# Designing a minibinder for an archaeal exonuclease domain-containing protein

Our target is an exonuclease domain-containing protein from Archaea.

Target sequence: MGDKIYVVETISDGSEGFPYDEILSIGVCAVDLDAGDFESVYDAYIQVEPKYVGKPKLDYAEKQGLEVAQLYNGTPLELVAKDFRAIVKDKFVTSYDIRQEFTKYLTNDPWDITFESHIMPSISSRQPISLRCKYPEEEPEIIRKAYRRMFKNDPANVGRDRSALALAQMASQIAIELRSRGKY

Starting binder: SRFSKEEIRRRAEALLPLLERNGGSVRILMRVLNALDDDNADRLFLELVEVYKEKVRRDGRGRRRR

Co-folded model of the target and the binder:
């Protein structure tokens, strides 16, 4: 009862994680798998001037959906991390790929949530093998590709924002569909 | 080809140093995990997180209190 799962996604500026790369956008959805719906509960850009990130890293983030201009209006990192951890405290938490998200950021301060939340298996691990991306060069676009393969269309009303929230919304819809198929 | 619980635990304990160290060890840990199928990779990673938490609880019990 009230057992929602929280789907966390990030847009970051590289594949190597902390300390080489940084989170630029974070998004969270609360999913009610039994009801088959979700709500968006967090959406934040990290405040950083794009010139200090650099073009190759910005290009990487833009492939994930980042809107570079929004970095000017972002929220200080420590505040985002504090609010994010408060939202997911004592919750069941997952990501499309927990191995990637947790290895890169979510086991590292200030993003470490492993002692305060219950970590669920990856959404990706419950998909048919043909819907999983296995190659590193596919990582920036993997959730959008998985969504298109599962639903045969681009998101019409899900994932339209240019932020990590869009990724969390798409991952949430994938999880809901997998639950309806008896797989998640 | 599903690993036994014992094999998962053994691998998780061996990988703990990679999770505790950031930087270059992130690349190595992800290479190890990505070499496994998704089911074993998730099972291994979830156990690795538990091994990590157990170690922090053992080591950090007195430190957080000054």
């Amino acid at each position: 009862m009230g057992d929602k799962i929280y789907v966390v996604e990030t847009i970051s500026d590289g594949s190597e994680g902390f300390p080489y790369d940084e989170i630029l956008s974070i998004g969270v959805c609360a999913v009610d798998l039994d009801a088959g719906d979700f709500e968006s509960v967090y959406d934040a850009y990290i405040q950083v001037e794009p010139k200090y990130v650099g073009k190759p890293k910005l290009d990487y983030a833009e492939k994930q959906g980042l809107e570079v201009a929004q970095l000017y209006n972002g929220t200080p990192l420590e505040l985002v991390a504090k609010d994010f951890r408060a939202i997911v405290k004592d919750k069941f938490v997952t990501s499309y790929d927990i191995r990637q998200e947790f290895t890169k950021y979510l086991t590292n301060d200030p993003w470490d949530i492993t002692f305060e939340s219950h970590i669920m298996p990856s959404i990706s691990s419950r998909q048919p093998i043909s819907l999983r991306c296995k190659y590193p060069e596919e990582e920036p676009e993997i959730i959008r590709k998985a969504y298109r393969r599962m639903f045969k269309n681009d998101p019409a009303n899900v994932g339209r924002d240019r932020s990590a929230l869009a990724l969390a919304q798409m991952a949430s819809q994938i999880a809901i569909e997998l639950r309806s198929r008896g797989k998640y | 080809s599903r690993f036994s619980k014992e094999e998962i635990r053994r691998r998780a304990e061996a990988l703990l140093p990679l999770l505790e160290r950031n930087g270059g060890s992130v690349r190595i840990l992800m290479r190890v995990l990505n070499a496994l199928d998704d089911d074993n990779a998730d099972r291994l990673f979830l156990e690795l997180v538990e091994v990590y938490k157990e170690k922090v609880r053992r080591d950090g019990r007195g430190r957080r209190r000054r």

The structures and binding effects we discuss are all computed, and would need confirming by experiment.

## S25N and D42E

We begin with the binder's Ser25, a loop residue with no steady contact, and Asp42 in helix 3, which salt-bridges the target's Arg99 and hydrogen-bonds to Ser122 and Ser125. The likely effect of S25N with D42E is that binding gets stronger, making this variant the current lead.

In a shifted pose, Asn25 grazes the target's Tyr20. Glu42 gives up Arg99 and Ser125 but still bonds to Ser122, and now lies against Ile98 and Pro121. Its extra methylene plausibly adds packing, though we cannot separate the two mutations.

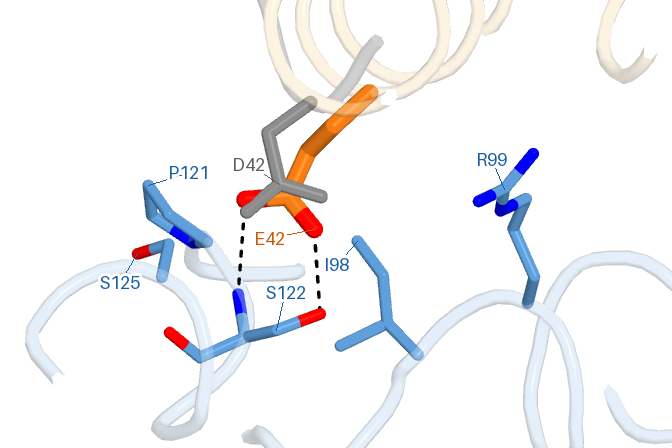
D42E near the target's Ile98, Arg99, Pro121 and Ser122, with the old side chain gray, the new one orange and target residues blue. The close-ups each come from a single predicted structure, whose polar contacts are dashed; some don't hold up in repeat predictions, and the text doesn't count them.

## M30L, N34D and D38S

The binder's Met30, in helix 2, rests on the target's Arg99, Thr103 and Lys104. Asn34 hydrogen-bonds to that arginine, and Asp38 salt-bridges it. Incorporating these three mutations is predicted to reduce affinity sharply.

The pose shifts: Leu30 keeps only Thr103, Asp34 has no steady partner, and Ser38 hardly reaches Arg99. Losing the polar grip on this arginine may be the cost.

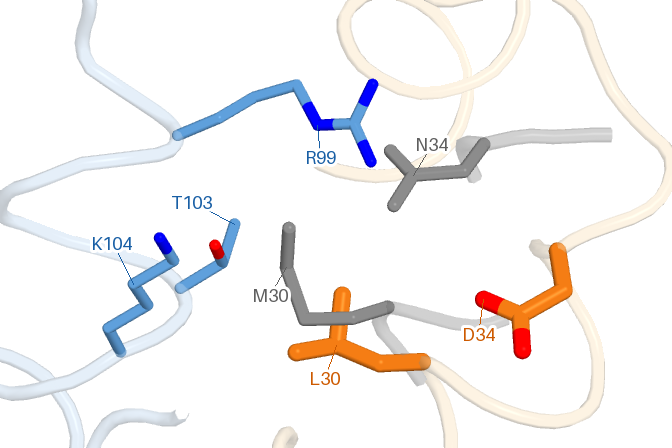
M30L and N34D beside the target's Arg99, Thr103 and Lys104.

## V26T and F45M

The binder's Val26 touches the target's Phe18, while Phe45, in helix 3, sits against Ile98, Phe102 and Thr103. With V26T and F45M, binding is expected to fall far below the current lead's.

Thr26 hydrogen-bonds to the Phe18 backbone, but Met45 loses Phe102. A flexible chain may fill this site less well than a broad ring.

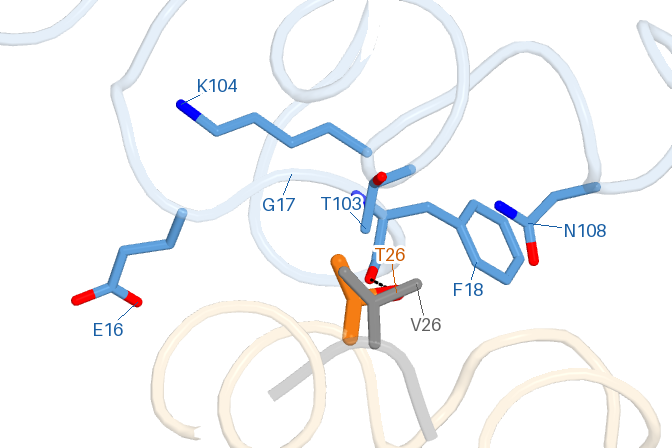
V26T among the target's Gly17, Phe18 and Lys104.

## A41V and R63A

The binder's Ala41 skims the target's Arg99, and Arg63, in the tail, leans on Phe115. Judged against the current lead, this variant's predicted hold is much looser.

Val41 gains nothing and Ala63 loses its contact. The pose also shifts, costing helix 2 contacts with the target's Phe18, Thr103 and Lys104, which may contribute.

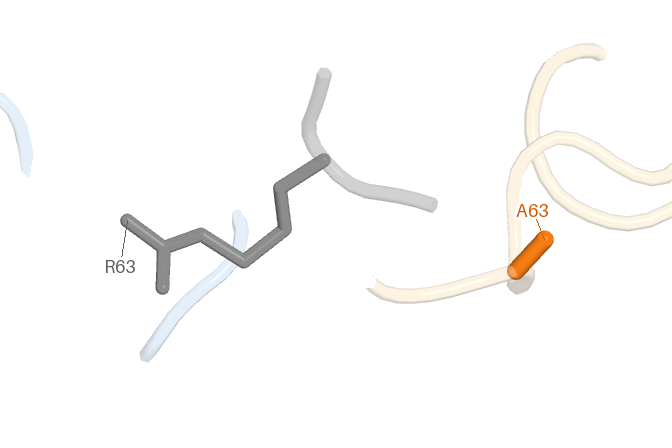
R63A, with the old binder laid onto the new pose.

## D38W, E42K and L46H

Along binder helix 3, Asp38 pairs with the target's Arg99, Glu42 bonds to Ser122, and Leu46 nestles against Ile98, Ile119 and Pro121. The computed effect of replacing all three is a reduction in binding.

The binder docks differently: Trp38 meets the target's Asp3, Leu33, Met120 and Tyr184, Lys42 salt-bridges Asp3, and His46 just brushes His118. These new partners apparently cannot repay the loss of the old ones.

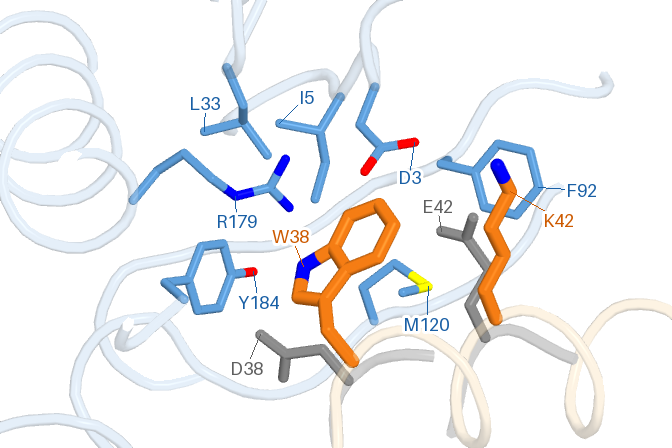
E42K and D38W near the target's Asp3, Phe92, Met120 and Tyr184, with the old binder laid onto the new pose.

## E42L and R63T

The binder's Glu42 hydrogen-bonds to both the side chain and backbone of the target's Ser122, and Arg63 contacts Phe115. With E42L and R63T, predicted binding deteriorates severely.

No reliable docking arrangement emerges, so we have no new contacts to read. Leucine's side chain cannot hydrogen-bond, which suggests one cause.

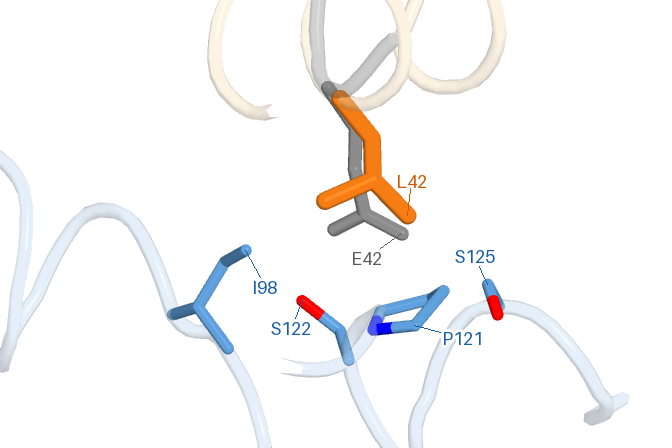
E42L, laid onto the earlier pose, near the target's Ile98, Pro121 and Ser122.

## N25W, A41Y and R66H

The binder's Asn25 and Ala41 only graze the target's Tyr20 and Arg99, respectively, and Arg66 has no steady partner. The likely effect of three aromatic replacements is that binding gets much weaker.

Yet Trp25 touches and hydrogen-bonds to the target's Thr107, and Tyr41 settles against Arg99, while His66 stays free. These contacts do not explain the drop.

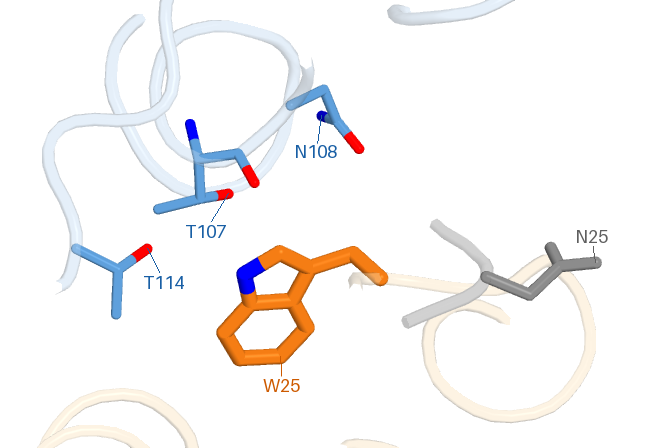
N25W near the target's Thr107 and Asn108, with the old binder laid onto the new pose.

## N34E and F45L

The binder's Asn34 hydrogen-bonds to the target's Arg99, and Phe45 covers Ile98, Phe102 and Thr103. Incorporating N34E and F45L is expected to reduce affinity greatly.

Glu34 makes a salt bridge with Arg99, but the pose shifts and Leu45 keeps only a faint touch on Thr103. Hydrophobicity alone may not suffice at position 45 without the ring's size and shape.

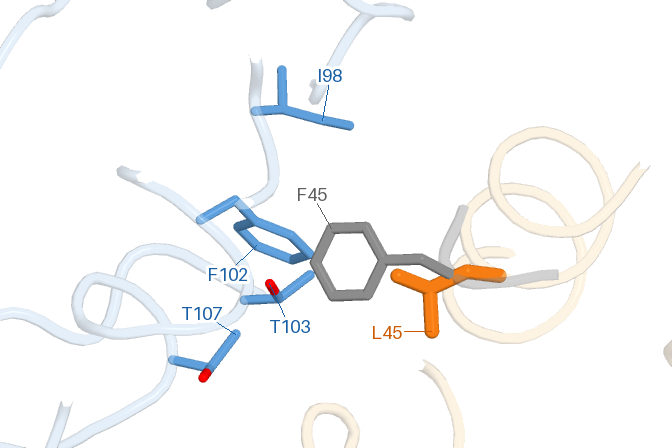
F45L facing the target's Ile98, Phe102 and Thr103.

## D39N and R66Q

Neither the binder's Asp39, in helix 3, nor its terminal Arg66 touches the target steadily. Once both are made neutral, binding is expected to decrease steeply relative to the current lead.

The new residues make no steady contact either. The pose shifts and the binder's Val26 leaves the target's Phe18, but the contacts do not tell us why.

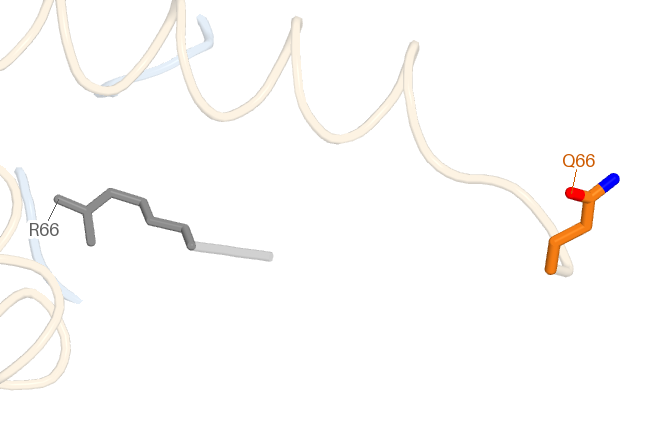
R66Q, with the old binder laid onto the new pose.

## V26M, R27A and M30L

In binder helix 2, Val26 touches the target's Phe18, Arg27 salt-bridges Glu16 and rests on Tyr20, and Met30 spans Arg99, Thr103 and Lys104. Judged against the current lead, this variant's modelled hold is firmer, so we carry all three mutations forward.

Met26 reaches the target's Thr103 and Thr107, and Leu30 lies against Thr103 and Lys104. Ala27 tucks against Phe18 and Lys104 and makes a backbone-to-backbone hydrogen bond with Thr103, while the binder's Asn25 bonds to Asn108. A small residue at 27 may allow a closer fit that outweighs the lost salt bridge. M30L also appeared in a losing variant, so its own contribution is unclear.

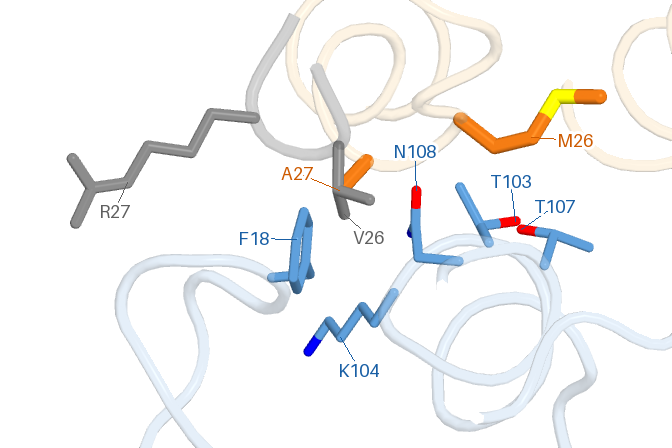
V26M and R27A near the target's Phe18, Thr103, Lys104 and Thr107, with the old binder laid onto the new pose.

## Y52H and K53L

The binder's Tyr52 and Lys53, late in helix 3, both lean on the target's Phe115. The predicted effect of Y52H with K53L is a large reduction in binding.

Both replacements still touch Phe115, though elsewhere the binder's Arg63 loses a salt bridge to the target's Asp112. The local contacts leave the size of this drop unexplained.

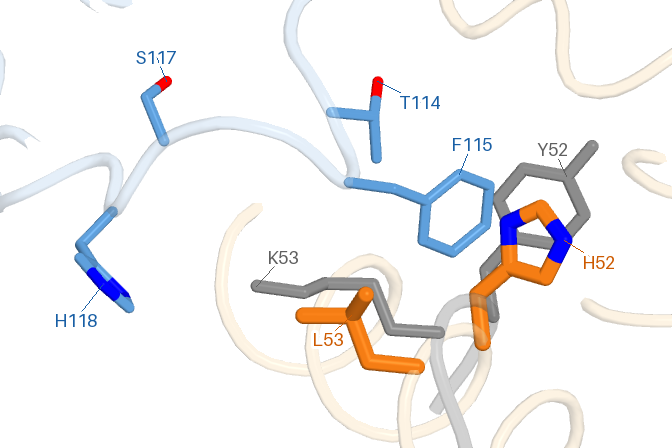
K53L and Y52H beside the target's Thr114 and Phe115.

## N34W and V49E

The binder's Asn34 bonds to the target's Arg99, and Val49 lightly touches Thr114. With N34W and V49E, computed binding falls far behind the current lead's.

The complex has no dependable pose. Tryptophan may crowd Arg99, or glutamate may put a charge where it is poorly solvated.

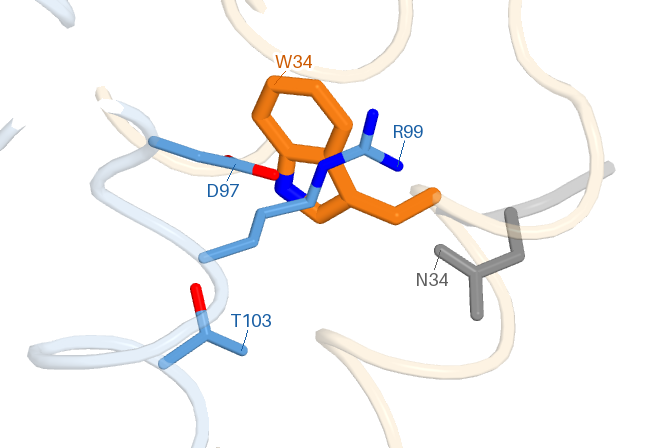
N34W, laid onto the earlier pose, near the target's Asp97, Arg99 and Thr103.

## R31P and A35R

Arg31 and Ala35, in binder helix 2, make no steady target contact. The likely effect of R31P with A35R is that binding gets stronger, and this variant becomes the current lead.

Neither new residue engages the target. However, the binder's Met26 and Ala27 gain backbone hydrogen bonds to the target's Asn108, and Asn25 switches to the Asp109 backbone. The effect is probably indirect: proline often bends a helix and might reposition this one, though no variant tests it alone.

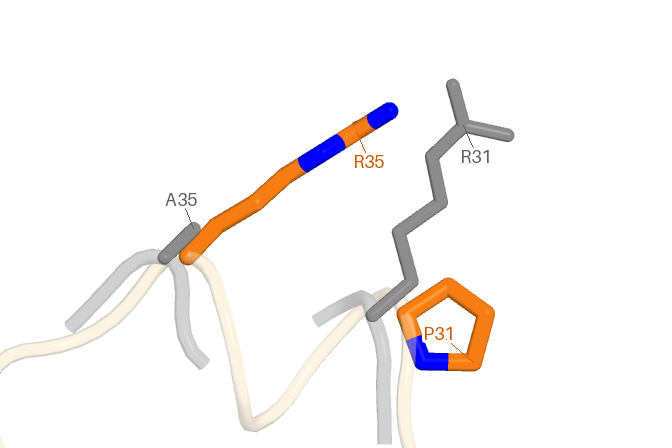
R31P and A35R on the binder.

## M26D and E42L

The binder's Met26 lies against the target's Thr103 and Thr107, and Glu42 bonds to Ser122. Incorporating M26D and E42L is predicted to reduce affinity drastically.

We get no trustworthy pose. This variant puts charge at a packing position and removes it from a hydrogen-bonding one. E42L has now shown this outcome with different partners, which makes it a suspect.

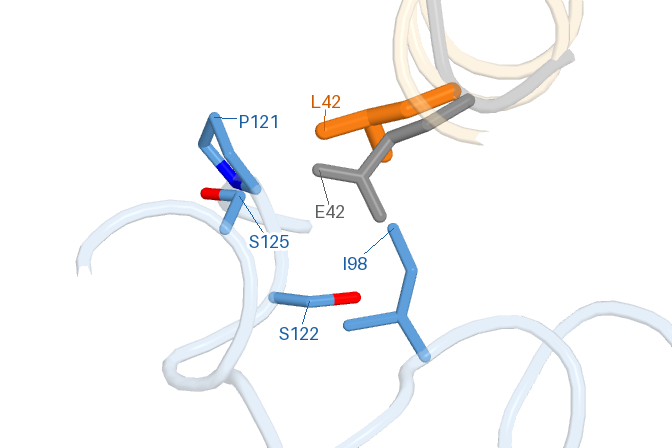
E42L, laid onto the earlier pose, beside the target's Pro121, Ser122 and Ser125.

## M26G and F45T

The binder's Met26 covers the target's Thr103 and Thr107, while Phe45 contacts Ile98, Phe102, Thr103 and now Ile119. Once both are shortened, binding is expected to decrease dramatically.

The binder finds no convincing placement. Both mutations strip away nonpolar surface, and glycine may also loosen helix 2.

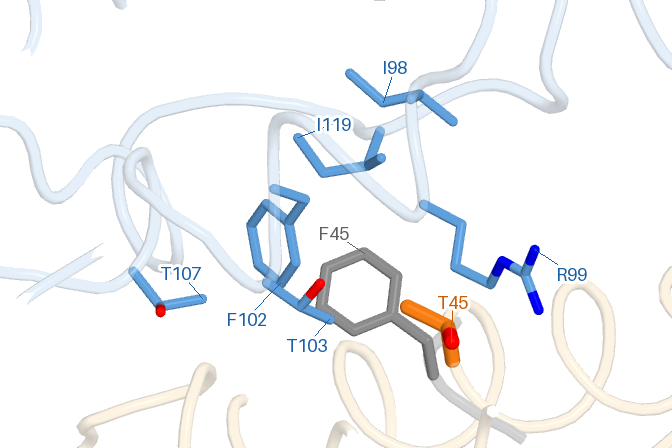
F45T near the target's Ile98, Phe102, Thr103 and Ile119.

## L30D, L46V and K53M

The binder's Leu30 rests on the target's Arg99, Thr103 and Lys104, and Leu46 on Ile98 and Ile119 through Pro121. Lys53 touches Phe115 and bonds to the backbones of Thr114 and Ser117. Judged against the current lead, this variant's predicted hold is far looser.

The docking is too uncertain to interpret. Aspartate could disrupt packing, valine has less reach, and methionine lacks lysine's hydrogen-bond donor.

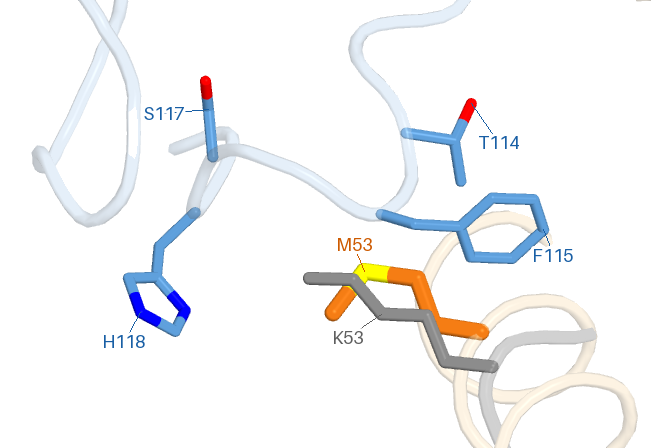
K53M near the target's Thr114, Phe115 and Ser117.

## L33Q, L46A and V56F

The binder's Leu33 skims the target's Arg99 and Thr103, Leu46 fills the patch around Ile119, and Val56 touches Phe115. The modelled effect of these mutations is a steep reduction in binding.

Gln33 gains a hydrogen bond to Thr103 and Phe56 retains Phe115, but Ala46 loses all steady contact. That vacated hydrophobic patch is a plausible cause.

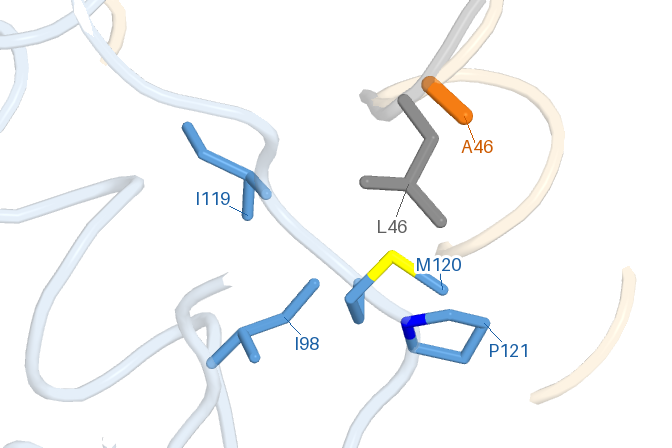
L46A facing the target's Ile98, Ile119, Met120 and Pro121.

## D38P and R63P

The binder's Asp38 salt-bridges the target's Arg99, while Arg63 by now has no steady contact. With prolines at both positions, predicted binding deteriorates versus the current lead.

Pro38 merely brushes the target's Cys133 and Lys134, and Pro63 stays free. The missing salt bridge may be responsible, along with the binder's Met26 losing its bond to Asn108.

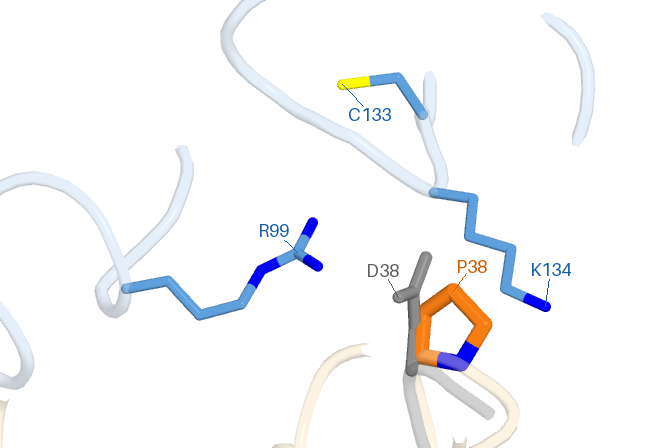
D38P near the target's Arg99, Cys133 and Lys134.

## What this target wants

The best design carries S25N, V26M, R27A, M30L, R31P, A35R and D42E. It is predicted to bind far better than the starting design, with a confidently modelled interface.

Final binder: SRFSKEEIRRRAEALLPLLERNGGNMAILLPVLNRLDDDNAERLFLELVEVYKEKVRRDGRGRRRR

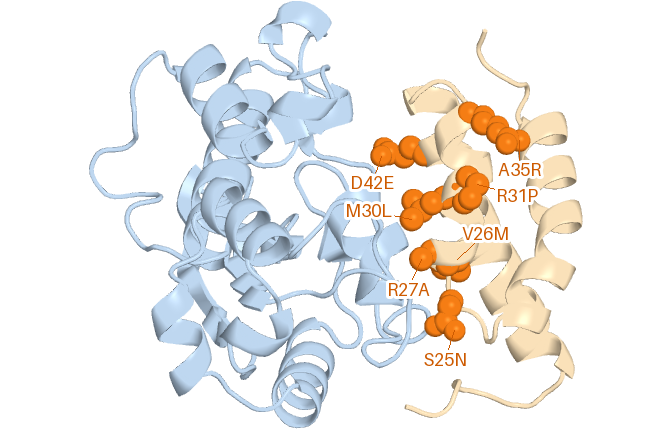
The final complex, with the target pale blue, the binder pale orange and side chains that differ from the start as orange spheres.

The predictions favor a hydrophobic center on binder helix 3: an aromatic Phe45 against the target's Ile98, Phe102, Thr103 and Ile119, and a full-length Leu46 reaching Met120 and Pro121. Around it they favor specific polar partners, with binder Glu42 bonding to the target's Ser122, and a neutral Asn34 and acidic Asp38 holding Arg99. Farther along, the binder's Tyr52, Lys53 and Val56 gather around the target's Phe115, with the lysine also bonding to nearby backbone.

On helix 2 they favor nonpolar Met26 and Leu30 flanking a small Ala27, close to the target's Phe18, Thr103, Lys104 and Thr107. Binder Asn25 and the adjacent backbone bond to the target's Asn108–Asp109 loop, perhaps helped by Pro31 and Arg35.

The predictions argue against shrinking binder residues 45 or 46, removing the acid at 38 or 42, enlarging Ala41, or putting charge at 26, 30 or 49. Since these mutations always came in groups, each warning remains an inference.